Designing a minibinder against a thioesterase domain-containing protein

The target, a thioesterase domain-containing protein: MNPQQMTGLEIMQAFQKGLVPAPGIAKTMGMDEVAEVEYGRVIFVATADERHSNPLGGVHGGFAATVLDSVTGCATHTVLTAGEGYGTTDLAIKMCRPMPFNKKLIAEGKVINTGKNLVISEGYLRDEDGKLYAHATATNMIIRQK

The starting binder, 82 residues long: SSSAESRFAEYLERAKEFPPDDEFNQALHAVIIYEKIKEAKKNGDLYDNGIKALEYLRDRIKSEEYRKAIAKMLDDILEDDD

Folding the sequences together gives this model.
Amino acid sequence: MNPQQMTGLEIMQAFQKGLVPAPGIAKTMGMDEVAEVEYGRVIFVATADERHSNPLGGVHGGFAATVLDSVTGCATHTVLTAGEGYGTTDLAIKMCRPMPFNKKLIAEGKVINTGKNLVISEGYLRDEDGKLYAHATATNMIIRQK
Amino acid sequence: SSSAESRFAEYLERAKEFPPDDEFNQALHAVIIYEKIKEAKKNGDLYDNGIKALEYLRDRIKSEEYRKAIAKMLDDILEDDD
């Protein structure tokens, strides 16, 4: 078996188990942990800190956008078969509450539809009390190589 | 057992085919080898070529994070041997 024979779910499970180091964006943007991996659903733990400040002293909107792009992309990955990749073609973010610094946040990505060539997903960024801070919808194109 | 070693030898040869800068796929290849070594240990099969394949990938990869991940796989295998 080779890497091209691993399913997307198996690849994401390798990340969850710590067998593959997280990509650099995870460290840079405070994505601390892949907490859950299921077919069509992924949970991250993420925390904003001073690195993510905007010019006015709040958390930059790019923090939520990056976290939700990542968690919806990873949820998409879990439904892909071996040899399939993906690329985000659309990401729409709604900021629902001011983003807190230094607070544990739970990012959830969920696939809501899988077509022949497109995967549609949603993302939720909540605190541990269930308060919603940001929401995303994402469209990913399935990339097949033969 | 001998078919397991033949499969591990194929994994080693495949490891040489990755572009040097495709470190992610090399790391995934190491995960595959690691999981197959764990299966081989459970079945009482030989896996010497699997160890060689992991060592080859560890030594070839430039990223310290990927090298550390593979080194941890090797350490885990050796601890289970004792």
């Amino acid at each position: 078996m080779n890497p091209q024979q691993m399913t997307g779910l198996e690849i994401m499970q390798a990340f969850q188990k710590g067998l593959v180091p997280a990509p650099g964006i995870a460290k840079t943007m405070g994505m601390d942990e892949v907490a859950e991996v299921e077919y069509g659903r992924v949970i991250f733990v993420a925390t904003a800190d001073e690195r993510h400040s905007n010019p006015l002293g709040g958390v930059h909107g790019g923090f939520a956008a990056t976290v939700l792009d990542s968690v919806t992309g990873c949820a998409t990955h879990t439904v892909l078969t071996a040899g399939e990749g993906y690329g985000t073609t659309d990401l729409a973010i709604k900021m629902c509450r001011p983003m807190p610094f230094n607070k544990k946040l739970i990012a959830e990505g969920k696939v809501i539809n899988t077509g022949k060539n497109l995967v549609i997903s949603e993302g939720y960024l909540r605190d541990e009390d269930g308060k919603l801070y940001a929401h995303a919808t994402a469209t990913n194109m399935i990339i097949r190589q033969k | 057992s001998s078919s397991a070693e033949s499969r591990f030898a194929e994994y080693l040869e495949r490891a040489k085919e990755f572009p040097p800068d495709d470190e992610f796929n090399q790391a995934l290849h190491a995960v595959i080898i690691y999981e197959k070594i764990k299966e081989a240990k459970k079945n009482g099969d030989l896996y010497d070529n699997g160890i060689k394949a992991l060592e080859y990938l560890r030594d070839r990869i430039k990223s310290e994070e990927y090298r550390k991940a593979i080194a941890k796989m090797l350490d885990d295998i050796l601890e289970d041997d004792d």

The site lies near the target's N-terminus and is largely nonpolar. It takes in the opening stretch from Met1 to Met6, the helical residues Ile11, Ala14 and Phe15, and a loop carrying Leu19, Val20 and Pro21. The binder faces it with helices 1, 2 and 4 and the loop after helix 1. All structures and binding effects here are computational predictions, with no experimental measurement behind them.

Each variant is built on the working design, the best so far, and compared with it. Substitutions always refer to the binder.

Binder Phe18, in the loop, rests on target Pro3, while Val31 in helix 2 meets target Ala14 and Leu19. What do F18V and V31R do together?

Result: The pair is predicted to be very harmful, and no reliable binding pose emerges. Valine may be too short to reach the proline, and arginine brings a long, charged chain to a nonpolar patch. Either could be responsible.

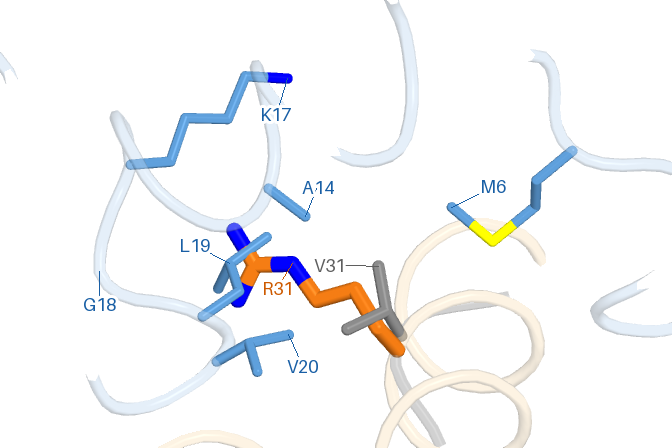
V31R overlaid on the earlier pose near target Ala14 and Leu19, with the old side chain gray, the new one orange and target residues blue. Throughout, dashed lines are the polar contacts of just the one model drawn; the text goes by what most predictions agree on, which may be fewer bonds.

Binder Tyr11 in helix 1 touches target Met1, and Tyr66 in helix 4 lies against target Pro21. How does a variant with Y11I and Y66E fare?

Result: It ranks far worse and cannot be placed on the target with confidence. Aromatic rings stack well against proline, so a charged glutamate is plausibly a poor replacement at 66, though the ring at 11 disappears too.

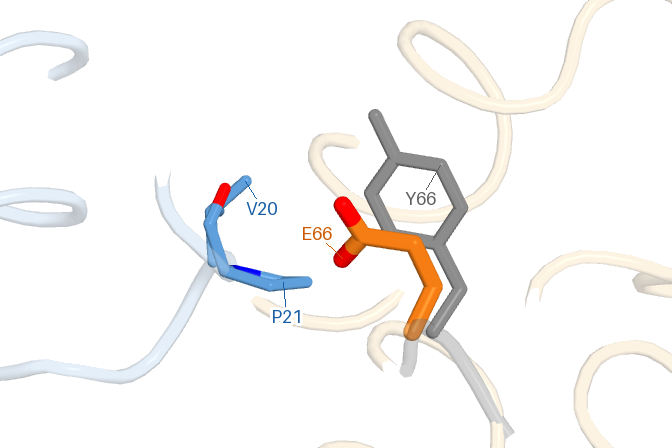
Y66E overlaid on the earlier pose, beside target Val20 and Pro21.

In helix 2, binder His29 contacts target Pro3, and Ile32 contacts Met1, Asn2, Pro3 and Met6. Ala69 in helix 4 only grazes target Leu19 and Pro21. What follows from H29A, I32L and A69Y?

Result: Predicted binding is greatly diminished, and the model finds no convincing pose. Alanine may leave a gap at 29, or tyrosine may crowd the target loop at 69. The three effects cannot be separated.

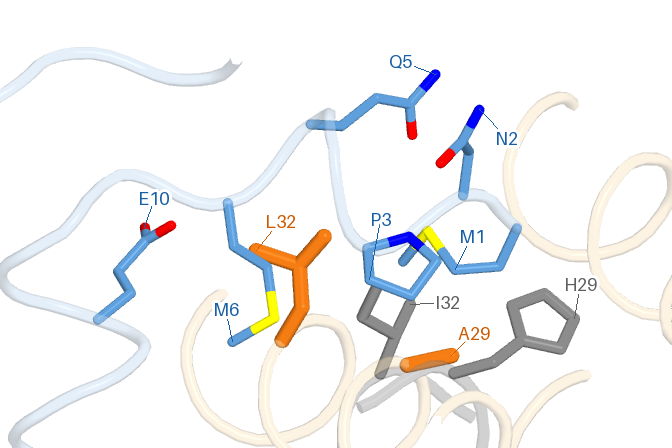
I32L and H29A with target residues including Met1, Pro3 and Met6.

Binder Glu65 in helix 4 leans on target Pro21, and Tyr11 touches target Met1. What happens with Y11I and E65Y?

Result: This is a much poorer predicted binder, with an uncertain placement. Y11I has now appeared in two such variants, which casts suspicion on it, but a bulky ring at 65 could also fit badly.

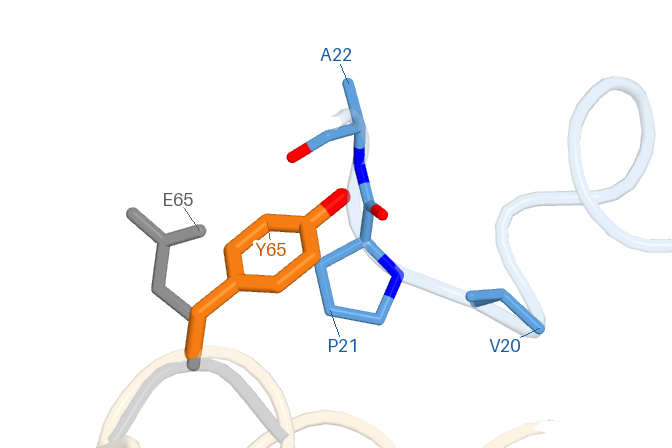
E65Y overlaid on the earlier pose, near target Val20, Pro21 and Ala22.

Binder Ile32 covers the target's first residues and Met6, while Glu35, a turn along helix 2, brushes target Lys17 and Leu19. What is the effect of I32L with E35L?

Result: The variant ranks better and becomes the working design. Leu32 sits on target Gln5 and Met6, and Leu35 just reaches Leu19. Binder Arg14 leaves target Asn2 to lie along Pro3 and Gln5, hydrogen bonding to the Pro3 backbone. Binder Phe24 loses target Val20, and Leu28 loses Pro3. Leucine suits both helices and nonpolar surfaces, and the pair may let the target's N-terminus settle more favorably.

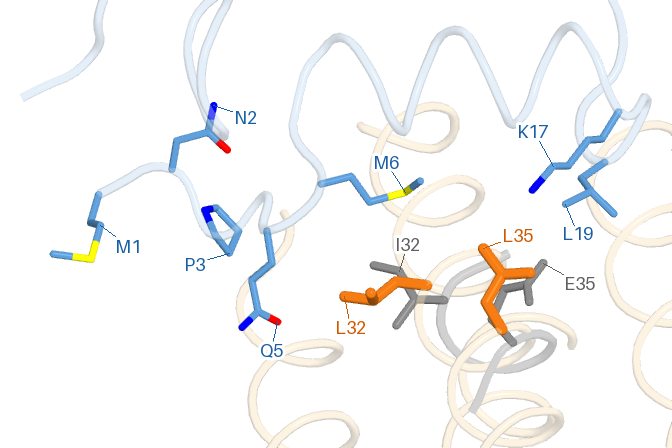
I32L and E35L with target residues including Gln5, Met6, Lys17 and Leu19.

Binder Phe18 now covers target Pro3 and Gln4, Leu32 meets Gln5 and Met6, and Lys36 in helix 2 has no lasting contact. How do F18L, L32I and K36H change the picture?

Result: They are predicted to destabilize the complex severely, leaving no dependable pose. Leucine lacks the flat face of Phe18, and restoring Ile32 may undo the recent rearrangement.

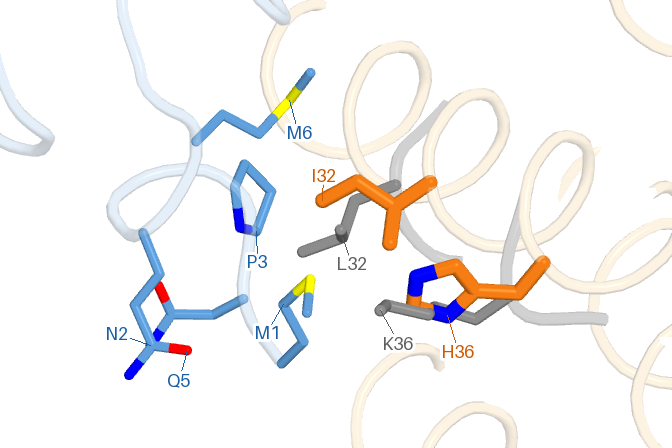
L32I and K36H beside the target's opening stretch, including Gln5 and Met6.

Binder Phe24 in helix 2 touches target Phe15, and Glu65 touches target Pro21. What comes of F24H and E65R?

Result: The ranking falls steeply, and the binder's position is unresolved. Histidine is a more polar partner for Phe15, while arginine reverses the charge at 65. Since proline is uncharged, the contact at 65 does not itself explain a charge preference.

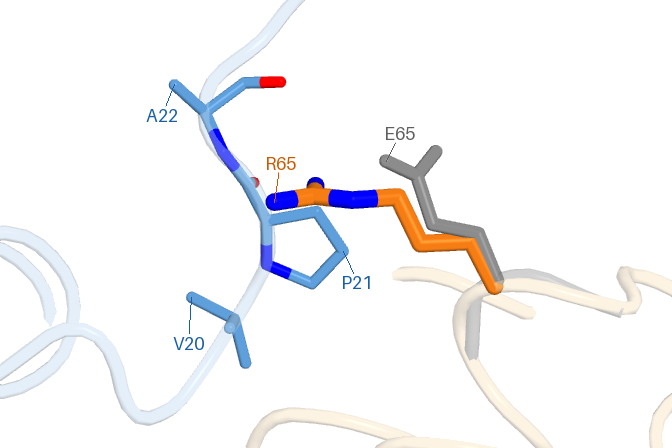
E65R overlaid on the earlier pose, with target Val20, Pro21 and Ala22.

Binder Phe18 lies on target Pro3 and Gln4, Tyr66 lies on Pro21, and Met73 in helix 4 skims Leu19. Where do F18V, Y66F and M73Q lead?

Result: The combination is predicted to be very harmful, and the binder shifts. Phe66 keeps target Pro21, Gln73 hydrogen bonds to the Leu19 backbone, and some contacts of the starting design return. However, Val18 makes no stable contact, and binder Arg14 lets go of target Pro3 and Gln5. The loosened N-terminus probably outweighs the gains.

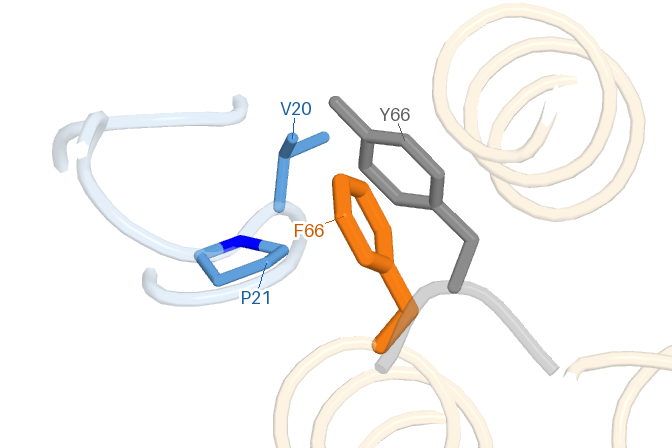
Y66F next to target Val20 and Pro21.

Binder Phe18, Glu65 and Met73 meet the target at Pro3 and Gln4, at Pro21 and, lightly, at Leu19, respectively. What if they receive F18I, E65D and M73A?

Result: The variant ranks far worse, without a trustworthy pose. Every side chain gets smaller, which likely thins the packing at both ends of the site.

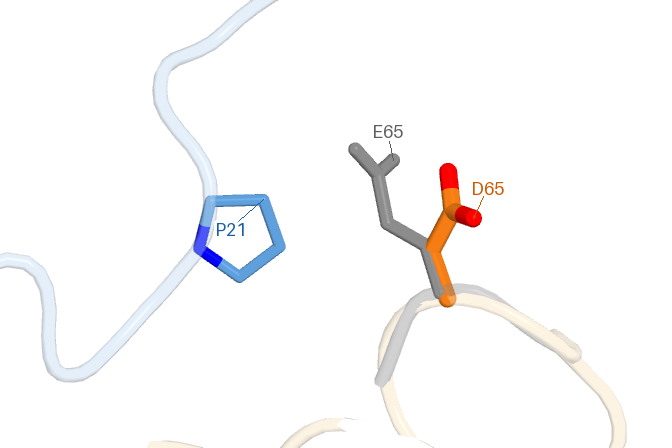
E65D overlaid on the earlier pose, beside target Pro21.

Binder Glu17, at the end of helix 1, joins Phe18 against target Pro3, with Phe18 also reaching Gln4. How does the design respond to E17A and F18A?

Result: Predicted binding diminishes sharply, and no clear pose remains. Two methyl groups probably cannot replace the surface that cradled the proline.

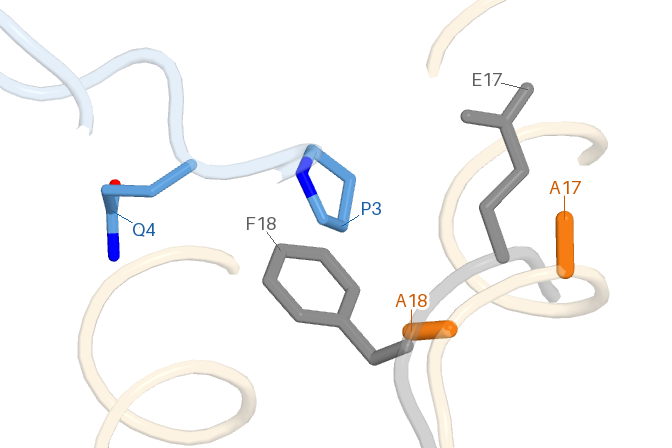
F18A and E17A overlaid on the earlier pose, with target Pro3 and Gln4.

Binder Val31 now touches target Met6 and Leu19, beside Leu32 on Gln5 and Met6. Phe18 still covers Pro3 and Gln4. What do F18L, V31L and L32I produce?

Result: They give a far poorer predicted binder whose placement is unreliable. All three positions stay hydrophobic, so shape seems to matter. F18L and L32I have fared badly together before, so this says little about Leu31.

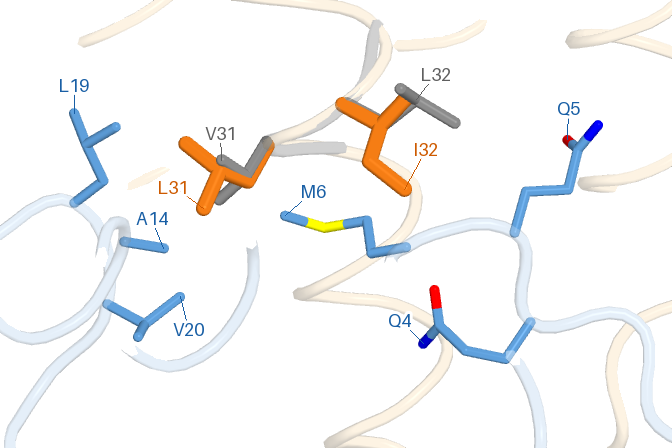
V31L and L32I overlaid on the earlier pose, near target Gln5, Met6, Ala14 and Leu19.

Binder Leu32 rests on target Gln5 and Met6, and Leu35 is in slight contact with target Leu19. What is the outcome of L32M and L35K?

Result: The variant ranks worse, though less drastically. Met32 keeps only Met6, and Lys35 forms a salt bridge with target Glu10. Binder Glu17 loses target Pro3, and binder Asn25 loses a hydrogen bond to Gln4. A salt bridge at the edge of an interface competes with water and may not repay these losses.

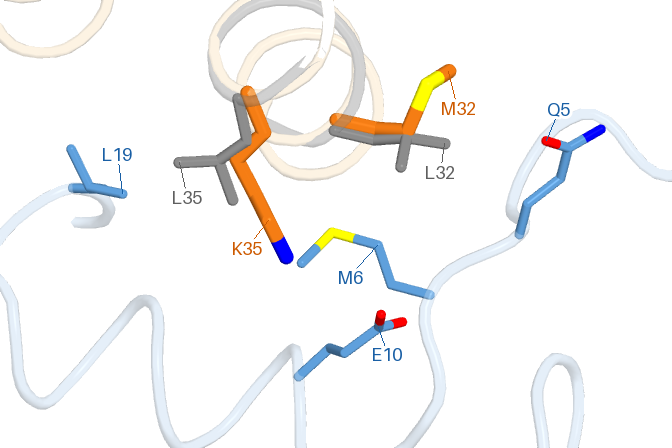
L32M and L35K with target Gln5, Met6, Glu10 and Leu19.

Binder Glu5 in helix 1 has no regular target partner, whereas Phe18 contacts Pro3 and Gln4, and Glu65 contacts Pro21. How do E5D, F18R and E65D perform?

Result: They are predicted to destabilize the complex greatly. Asp5 stays clear of the target, Asp65 retains Pro21, and binder Met73 packs closer to Leu19. Arg18 reaches Pro3 but not Gln4, and binder Arg14 loses its hold on Pro3 and Gln5. Neighboring arginines may repel each other, or the phenyl ring may be needed to position this stretch.

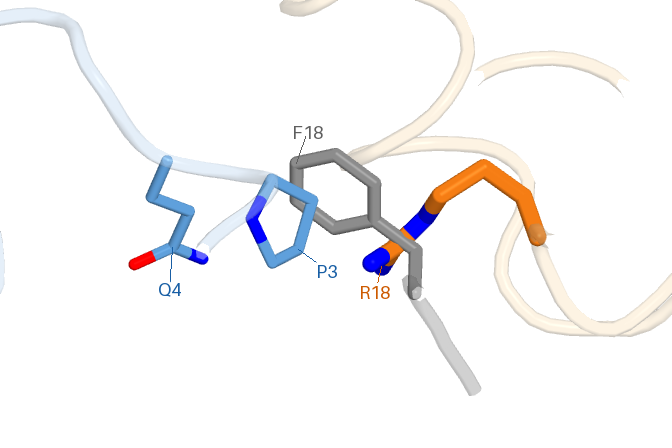
F18R beside target Pro3 and Gln4.

Binder Arg14 hydrogen bonds to the target's Pro3 backbone and lies along Pro3 and Gln5. In helix 2, Phe24 touches target Phe15, and Asn25 hydrogen bonds to Gln4. What do R14S, F24L and N25Q bring?

Result: The set is predicted to be helpful and is carried forward. Ser14 only brushes Gln5, but Leu24 keeps Phe15 and Gln25 keeps the bond to Gln4. Binder Val31 gains target Ala14, while Leu28 loses Met6. The contacts do not readily explain the gain. Leucine and glutamine may favor the helix enough to offset the missing arginine.

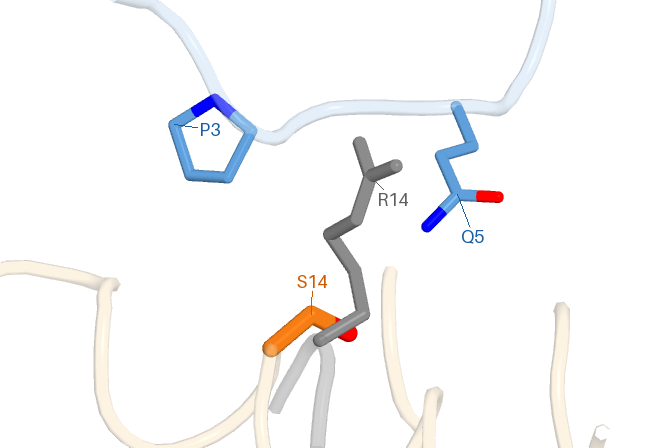
R14S with target Pro3 and Gln5.

Binder Leu28 in helix 2 reaches target Ile11 and Val20, and Glu65 meets Pro21. What happens under L28V and E65I?

Result: The variant ranks far worse, and the model cannot settle on a pose. Valine may fall short of the hydrophobic patch. Both new residues also branch near the backbone, which tends to suit helices less well.

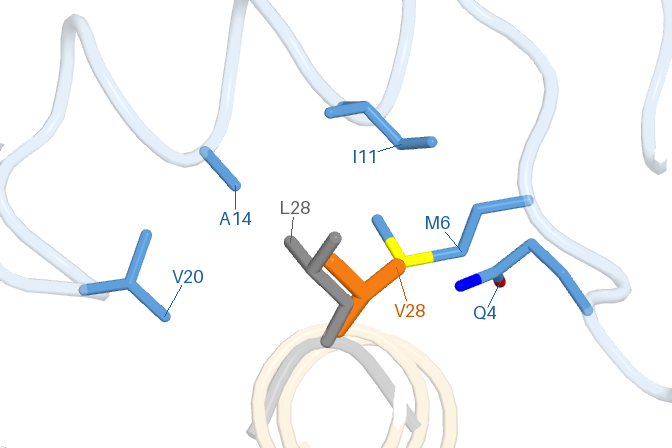
L28V overlaid on the earlier pose, near target Met6, Ile11 and Val20.

Binder Ser14 makes only glancing contact with target Gln5, as does Met73 with target Leu19. How does a variant with S14R and M73H compare?

Result: The pair is predicted to boost binding and enters the working design. Arg14 regains Pro3, Gln5 and its backbone hydrogen bond. His73 both lies against Leu19 and bonds to its backbone. Binder Tyr66 gains target Val20 and Ala69 gains Pro21, while Val31 loses Met6 and Ala14. A backbone bond backed by packing at each end of the site plausibly steadies the complex, though neither substitution is tested alone.

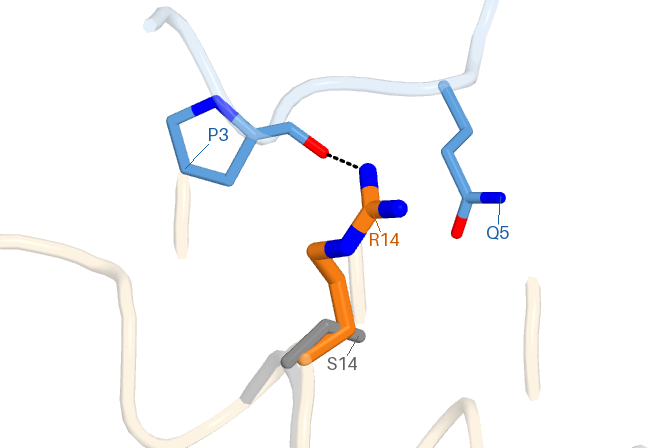
S14R with target Pro3 and Gln5.

Binder Glu17 lies against target Pro3, and Leu35 grazes target Leu19. What is the effect of E17N and L35N?

Result: Predicted binding is strongly diminished. Neither asparagine holds a target contact. Binder Val31 regains target Met6, but Arg14 stops packing on Pro3, and Phe18 loses Pro3 and Gln4. Asparagine is short and a weak helix former, so it may unsettle the residues around the proline.

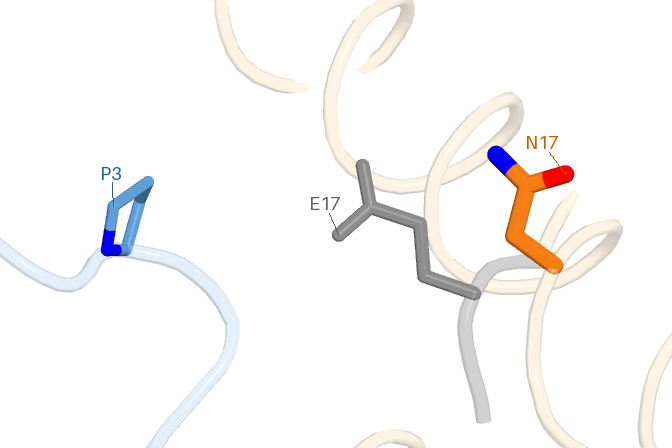
E17N beside target Pro3.

Binder Ser3 in helix 1 has no consistent target contact. Val31 touches target Leu19, as does His73, which also bonds to its backbone. What follows from S3D, V31I and H73L?

Result: This is a much poorer predicted binder, with no credible pose. A leucine side chain cannot make the hydrogen bond, and isoleucine may crowd target Leu19.

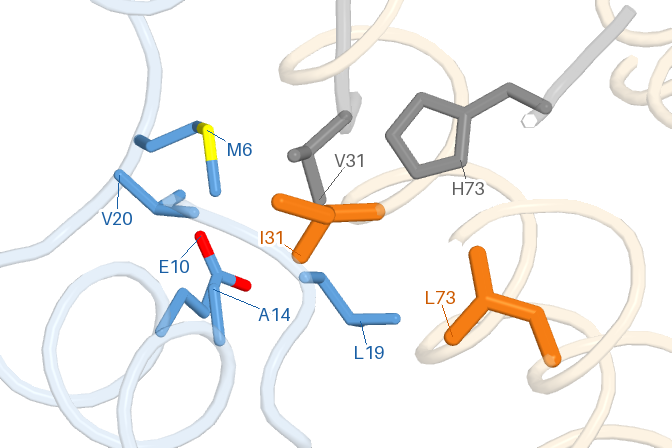
V31I and H73L with target residues including Ala14, Leu19 and Val20.

Binder Leu28 contacts target Ile11 and Val20, and Ala69 sits against Pro21. How do L28V and A69F fare?

Result: They are predicted to be very harmful, and the pose becomes uncertain. Both variants with Val28 have ranked far worse, as have both with an aromatic residue at 69. Lost reach and crowding are each plausible causes.

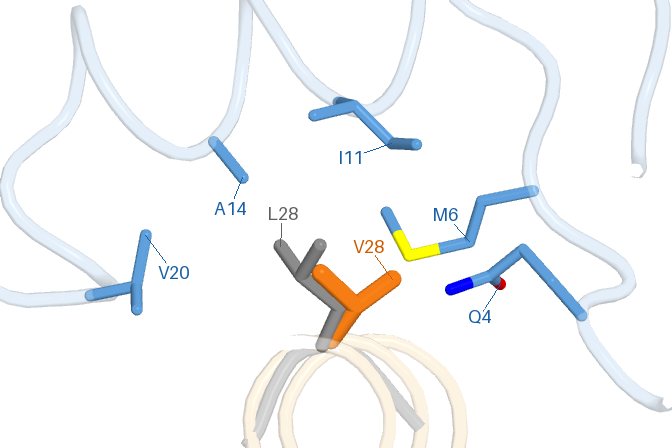
L28V overlaid on the earlier pose, with target residues including Ile11, Ala14 and Val20.

The best design overall is the one that gained S14R and M73H: SSSAESRFAEYLERAKEFPPDDELQQALHAVLIYLKIKEAKKNGDLYDNGIKALEYLRDRIKSEEYRKAIAKHLDDILEDDD

It differs from the start by F24L, N25Q, I32L, E35L and M73H, with Arg14 restored. It ranks far better than the starting binder, and its interface is predicted with confidence.

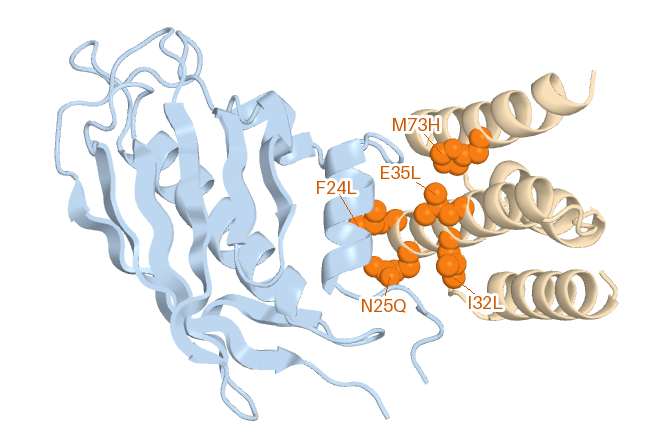
The final complex, with the target pale blue, the binder pale orange and side chains that differ from the start as orange spheres.

The predictions favor a binder that holds both ends of this site, although substitutions always came in groups and each preference is an inference. Around target Pro3, Gln4 and Gln5, they favor aromatic Phe18, supported by Glu17 and Tyr11, with an amide at 25 to bond to Gln4. Arg14 supplies a backbone hydrogen bond, though a variant improved without it. In the middle, they favor nonpolar side chains of fitting shape: Leu28 on target Ile11 and Val20, Val31 on Leu19, and Leu32 on Gln5 and Met6, with leucines nearby at 24 and 35. Along the target's Leu19 to Pro21 loop, they favor Glu65, a ring at 66, a small residue at 69, and His73, which combines packing with a backbone bond.

The predictions argue against replacing Phe18 or Glu65, shortening Leu28 or Glu17, enlarging Val31 or Ala69, and giving up packing around the target's N-terminus for a new polar contact elsewhere.